# Side-chain replacements in a minibinder against glycine cleavage system protein H

The target was an archaeal glycine cleavage system protein H, a member of a family of lipoyl carrier proteins. Its site comprised a lysine-rich loop, a strand surface with aromatic and charged residues, and an acidic C-terminal helix.

Target sequence: MELKSADVLKVGELEFPLDRFYYRGKKSHIWVKSRDGIDEVGMDAFLVHSVGYLNYVSINTGEVKQGKGVGNFESAKFVSRIFSPISGKIIEVNQKALDNPRQINASPYTTWLFKIEPSNPEELKGDDFISSSIELKEWVEADLIELDGE

Starting binder, 91 residues: MNMEKARELLVKAKRALKELEEGDPNEAARELDEVLDEMEKYATFGDAKYVFKVMFYIDAYFQSGGDNEQDLKDIIDANRELIAFMEKLLQ

Structure prediction before any mutation:
Amino acid sequence: MELKSADVLKVGELEFPLDRFYYRGKKSHIWVKSRDGIDEVGMDAFLVHSVGYLNYVSINTGEVKQGKGVGNFESAKFVSRIFSPISGKIIEVNQKALDNPRQINASPYTTWLFKIEPSNPEELKGDDFISSSIELKEWVEADLIELDGE
Amino acid sequence: MNMEKARELLVKAKRALKELEEGDPNEAARELDEVLDEMEKYATFGDAKYVFKVMFYIDAYFQSGGDNEQDLKDIIDANRELIAFMEKLLQ
Repeated sequence: MELKSADVLKVGELEFPLDRFYYRGKKSHIWVKSRDGIDEVGMDAFLVHSVGYLNYVSINTGEVKQGKGVGNFESAKFVSRIFSPISGKIIEVNQKALDNPRQINASPYTTWLFKIEPSNPEELKGDDFISSSIELKEWVEADLIELDGE
Repeated sequence: MNMEKARELLVKAKRALKELEEGDPNEAARELDEVLDEMEKYATFGDAKYVFKVMFYIDAYFQSGGDNEQDLKDIIDANRELIAFMEKLLQ
């Protein structure tokens, strides 16, 4: 069975693989991909597009609740806190990505920021996560309109 | 945004600014962080950048030990920018 376009949602020139979860809480554009009981977390294509080249990223390890700050990022256009999309224990930071944040710009879906052991897996099906490709498209389109109105 | 709620939060942000400048800056920064968390819930995507900027500088301030004058100034400057934005929004 060949891979189909339904495996990746396109909104304009932005791509959103459908093999992961997308967190919209805290105005975030953060993806979560489950892998052998450990979740990888990274920035999606909209976030990278909107903030431009990243100059600084930091992530703290340890226990965190969904929607709480775990680190920060900075680009020429934007600074922000990074929020965890799920509750759990952050057990690993992708130090290569933090040492060279432009890798995130180049490959946002392979350049994870941190790994987390989830403490409440039901959060991935909660209201703060996008539940369908239709909702994903609508959400990204709405945020693109807001970005362009700046 | 609920305009009554936005005006309430603006008053709190202004009080936090005075406390940052004249009071206990660490307590003020922590109180401001709580105000910002509430503001984010009511902001649009485009407006939330002002909130996130203040949050960024609060984090930098405490990561540097909670006594760096430039980091404190950065919180104050970002908070003034947020206040100015909110005042314009609420005209």

All structures and outcomes described here were computed from models of the interface, not measured. Each trial was compared with the template, the best design up to that point. Replacements are always in the binder, and target residues are identified as such.

## Helix 3 and its neighbors

Trial 1 combined three replacements in helix 3: F to K at position 45, F to L at position 56 and Q to R at position 63. Predicted affinity decreased sharply, and the complex could not be modelled reliably. In the template, F45 lay against target K27, F46, D143 and E146, and F56 covered target N72, E74, V79 and S80, whereas Q63 was peripheral. Removing both rings may have cost too much buried surface.

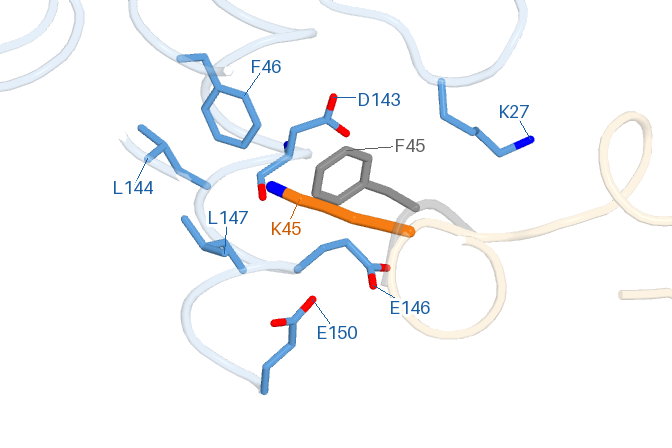
F to K at position 45, laid onto the template's pose near target K27, F46 and E146, with the old side chain gray, the new one orange and target residues blue. Here and below, any dashes link polar atoms that lie close in one sampled model; only those that persist from model to model count as bonds in the text.

Trial 2 replaced G with S at position 46, early in helix 3, for a predicted gain. Glycine had only grazed target E146 and E150, whereas serine hydrogen-bonded to E146 and rested against E150. A small hydroxyl donor plausibly suited this acidic patch. Binder Q63 also gained a hydrogen bond to target N72, and this variant became the template.

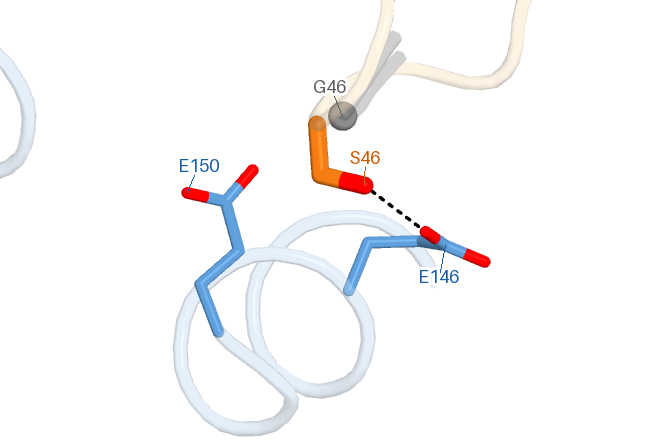
G to S at position 46, beside target E146 and E150.

In trial 3, F to I at position 52 in helix 3 caused a large predicted loss. The ring had spanned target K27, S80 and F83. The variant yielded no dependable binding geometry, so its contacts could not show why isoleucine fared poorly.

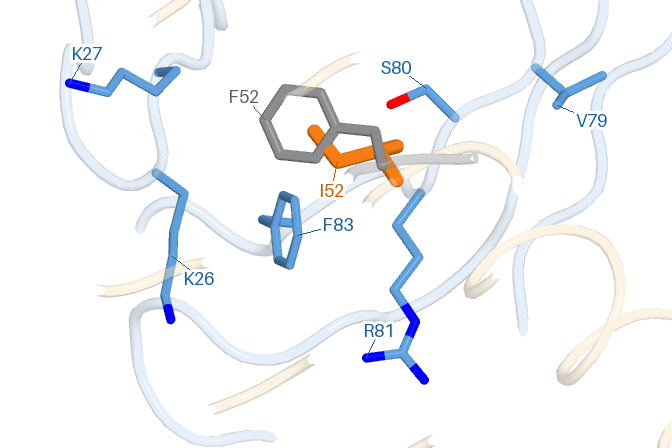
F to I at position 52, with target K27, S80 and F83.

Trial 4 introduced F to R at position 45, S to Q at position 46 and Q to E at position 63. Predicted affinity fell steeply. R45 formed a salt bridge with target D143 and a hydrogen bond to the backbone of target K27, but gave up the ring's contact with target F46. Binder positions 46 and 63 lost their hydrogen bonds to target E146 and N72, respectively. The new charge pair apparently could not offset these losses.

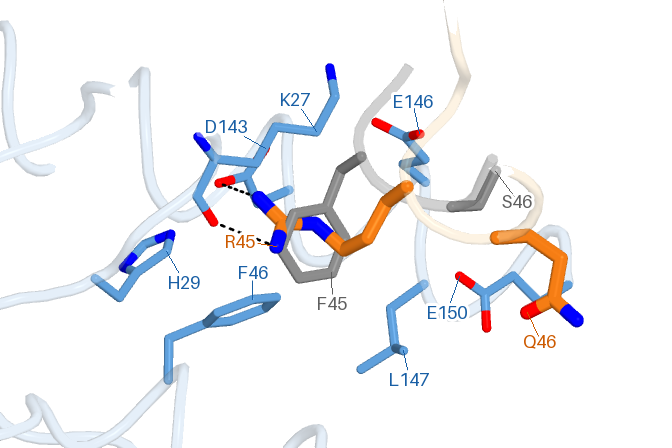
F to R at position 45 and S to Q at position 46, near target F46, D143, E146 and E150.

Predicted affinity was essentially unchanged in trial 5, which replaced K with M at position 49 in helix 3. Methionine kept the contact with target F78 but lost the salt bridge to target E150, suggesting that this charge pair contributed little. The template retained lysine.

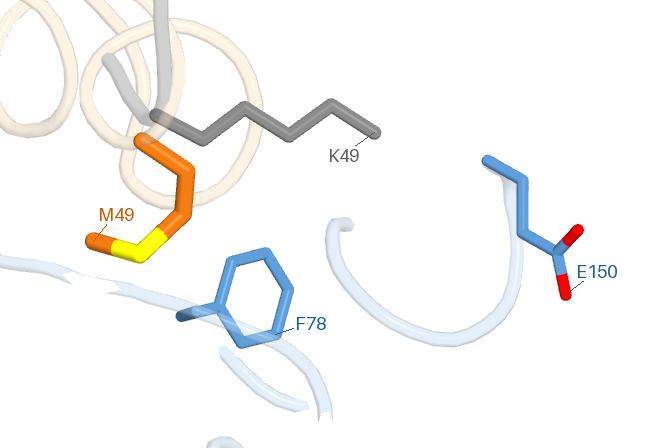
K to M at position 49, with target F78 and E150.

## The target's lysine loop and strand surface

Trial 6 paired E to D at position 40 in helix 2 with D to H at position 59 in helix 3. The result was a large predicted loss, with no reliable placement of the binder. E40 had lain along target K26 and K27, forming a salt bridge with K27, while D59 had paired with target R81 and hydrogen-bonded to target N72. Shortening one acid or removing the other could have been responsible.

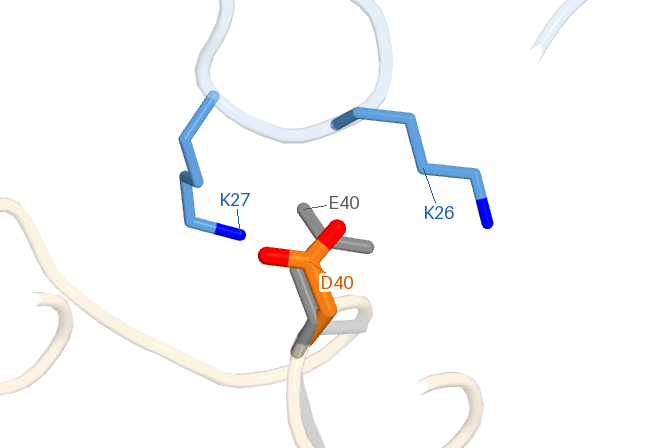
E to D at position 40, laid onto the template's pose beside target K26 and K27.

Trial 7 made the replacements A to L at position 43, in the loop before helix 3, F to K at position 52 and F to Y at position 56. Predicted affinity increased. L43 preserved the backbone hydrogen bond to target K27. K52 gave up contact with target F83 but hydrogen-bonded to the backbone of target K26 and K27, whose carbonyls can accept bonds from a lysine amine. Y56 retained the ring's contacts with target N72, V79 and S80 and added a hydrogen bond to target E74. Binder F45 also gained contact with target H29, L47 and S50, while leaving D143. The individual contributions were not separable, and all three replacements entered the template.

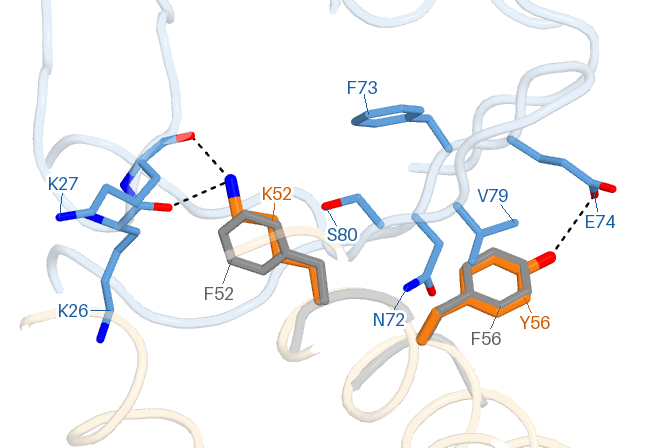
F to K at position 52 and F to Y at position 56, with target K26, K27, N72, E74, V79 and S80.

Trial 8 combined E to I at position 40, S to G at position 46 and Y to I at position 50 in helix 3. Predicted affinity held level, and the template was kept. Like glutamate, I40 lay against target K26 and bonded through its backbone to target K27, so an acid seemed unnecessary there. G46 lost serine's contacts with target E146 and E150, and neither residue at position 50 consistently reached the target. Opposing effects may have cancelled.

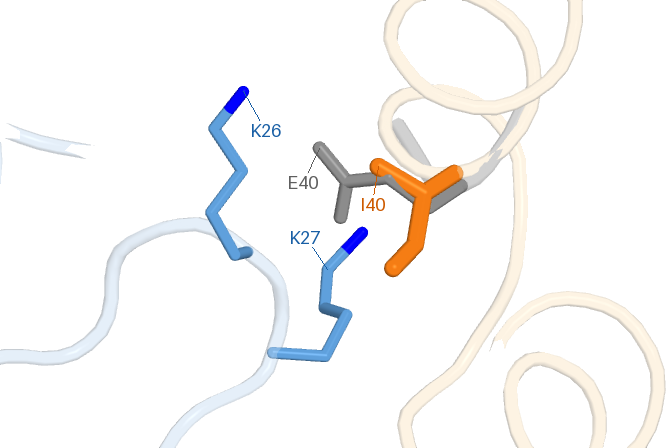
E to I at position 40, beside target K26 and K27.

In trial 9, A to K at position 60 and Q to A at position 63, both late in helix 3, made little predicted difference and were not retained. Position 60 made no lasting contact in either form, and Q63 had only brushed target N72. Both appeared to lie outside the essential interface.

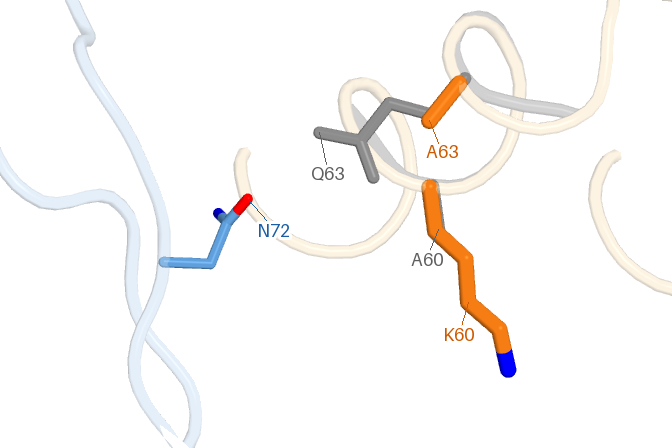
Q to A at position 63 and A to K at position 60, with target N72.

Trial 10 introduced D to E at position 37 in helix 2, S to R at position 46 and Y to T at position 56. Predicted affinity decreased greatly. E37 kept the salt bridge to target K26, and R46 formed one with target E150. T56 bonded to the backbone of target S80 and R81 but no longer reached target N72 or E74. Binder E40 and T44 lost hydrogen bonds to target K27 and E146, respectively. The missing ring or the bulkier residue at position 46 may have unsettled the fit.

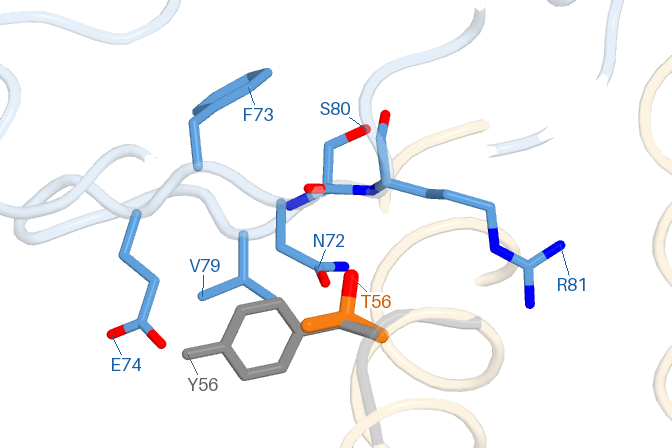
Y to T at position 56, with target N72, E74, V79, S80 and R81.

A large predicted loss followed trial 11, which replaced M with E at position 55 and Y with K at position 56, both in helix 3. No trustworthy complex emerged. M55 had rested against target R81 and F83, and Y56 had covered the adjoining strand surface. Charged side chains were probably poor substitutes for this largely nonpolar cover.

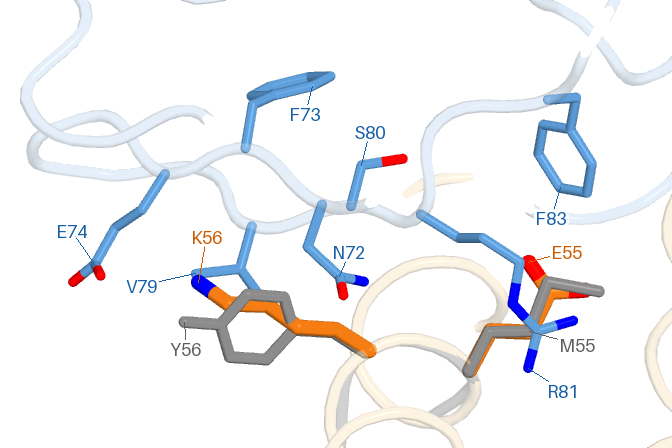
Y to K at position 56 and M to E at position 55, laid onto the template's pose near target N72, V79, R81 and F83.

## Helix 2, the connecting loop and helix 3

Trial 12 combined D to E at position 33 in helix 2, T to V at position 44 in the loop and F to H at position 45. Predicted affinity dropped sharply, and the binder's placement was uncertain. D33 had paired with target R81, T44 had hydrogen-bonded to target E146, and F45 had nestled among target K27, H29, F46, L47 and S50. Valine lacks threonine's hydroxyl and histidine is more polar than phenylalanine, but no single cause was isolated.

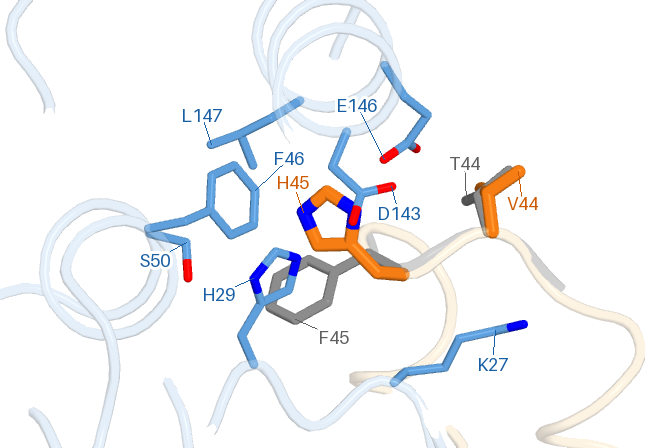
F to H at position 45 and T to V at position 44, laid onto the template's pose near target H29, F46, L47 and E146.

Trial 13 replaced D with F at position 37, producing a large predicted loss. The ring touched target K26 but could not reproduce the salt bridge, and binder E40 lost its backbone hydrogen bond to target K27. The acid probably helped hold helix 2 against this loop.

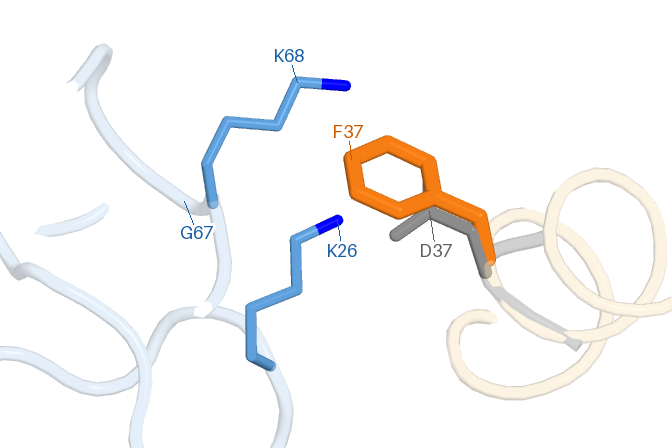
D to F at position 37, near target K26 and K68.

Trial 14 paired E to I at position 40 with D to Q at position 47 in helix 3, and predicted affinity rose. I40 preserved the contacts with target K26 and K27. D47 had sat near the like charges of target E146 and E150, whereas neutral Q47 only skimmed E146. Binder K41 gained a backbone hydrogen bond to target K27, and binder S46 a further hydrogen bond to target E146. Relief of repulsion was a likely explanation, although Q47 was not tested alone. Both replacements joined the template.

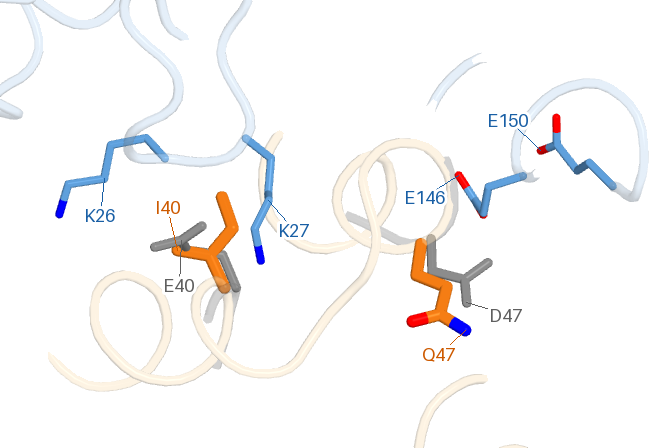
E to I at position 40 and D to Q at position 47, with target K26, K27, E146 and E150.

In trial 15, K to I at position 53 in helix 3 left predicted affinity much as before and was not adopted. Isoleucine kept the contact with target V79 and also reached target F78, but this extra nonpolar contact brought no evident benefit.

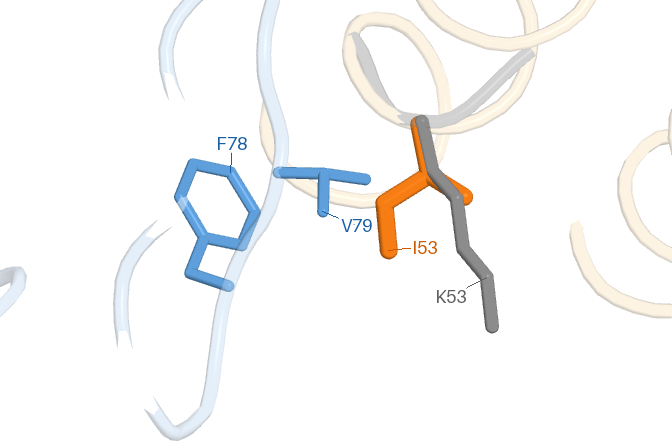
K to I at position 53, with target F78 and V79.

Trial 16 replaced K with D at position 41 in helix 2, with no appreciable predicted effect. D41 kept the backbone bond to target K27 and added a salt bridge to target K26, while binder D37 gained one to target K68. Binder K52 lost its bond to the backbone of target K26, perhaps offsetting these additions. The template was unchanged.

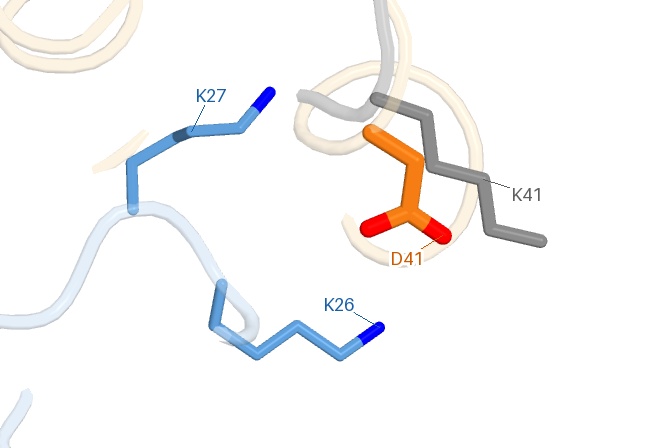
K to D at position 41, beside target K26 and K27.

Trial 17 introduced K to D at position 49, K to V at position 52 and Y to F at position 56. Predicted affinity stayed level, and none was kept. D49 still touched target F78 but lost the salt bridge to target E150. V52 exchanged hydrogen bonds to the target loop for contact with target F83, and F56 covered the strands without hydrogen-bonding to target E74. These polar bonds therefore seemed replaceable. The contacts did not explain why valine was tolerated here when isoleucine had not been in the earlier template.

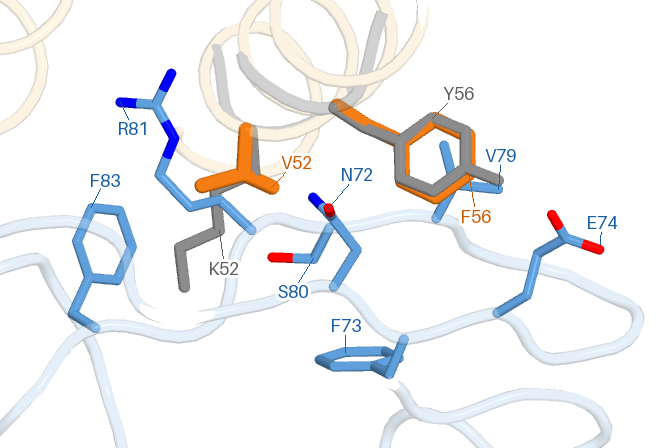
Y to F at position 56 and K to V at position 52, with target N72, E74, V79, S80 and F83.

## The interface as a whole

The best design was that of trial 14, carrying I40, L43, S46, Q47, K52 and Y56. Its interface was confidently modelled, and its predicted affinity far exceeded that of the starting binder.

Final sequence: MNMEKARELLVKAKRALKELEEGDPNEAARELDEVLDEMIKYLTFSQAKYVKKVMYYIDAYFQSGGDNEQDLKDIIDANRELIAFMEKLLQ

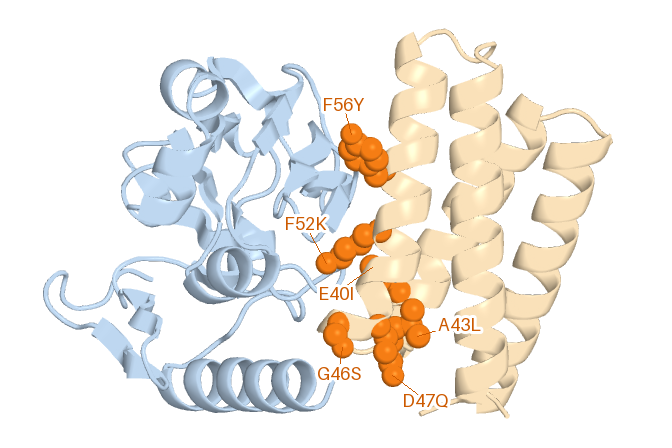
The final complex, with the target pale blue, the binder pale orange and side chains differing from the start shown as orange spheres.

The predictions favored two aromatic anchors on the binder: phenylalanine at position 45, against target H29, F46 and L47, and tyrosine or phenylalanine at position 56, across the strands. Every variant lacking either showed a large predicted loss, although always alongside other replacements.

At the target's lysine loop, they favored an acid at binder position 37, backbone hydrogen bonds from positions 40, 41 and 43, and lysine at position 52, where valine was also tolerated in combination. At the acidic helix, they favored small hydroxyl side chains at positions 44 and 46 and a neutral residue at 47. Binder D33, M55 and D59 remained around target R81, though none was tested alone, while positions 41, 49, 50, 53, 60 and 63 appeared permissive.

The predictions argued against phenylalanine at position 37, isoleucine at 52 and, less conclusively, bulky side chains at 46 or an acid at 47. They gave no support for trading an aromatic anchor for additional polar contacts.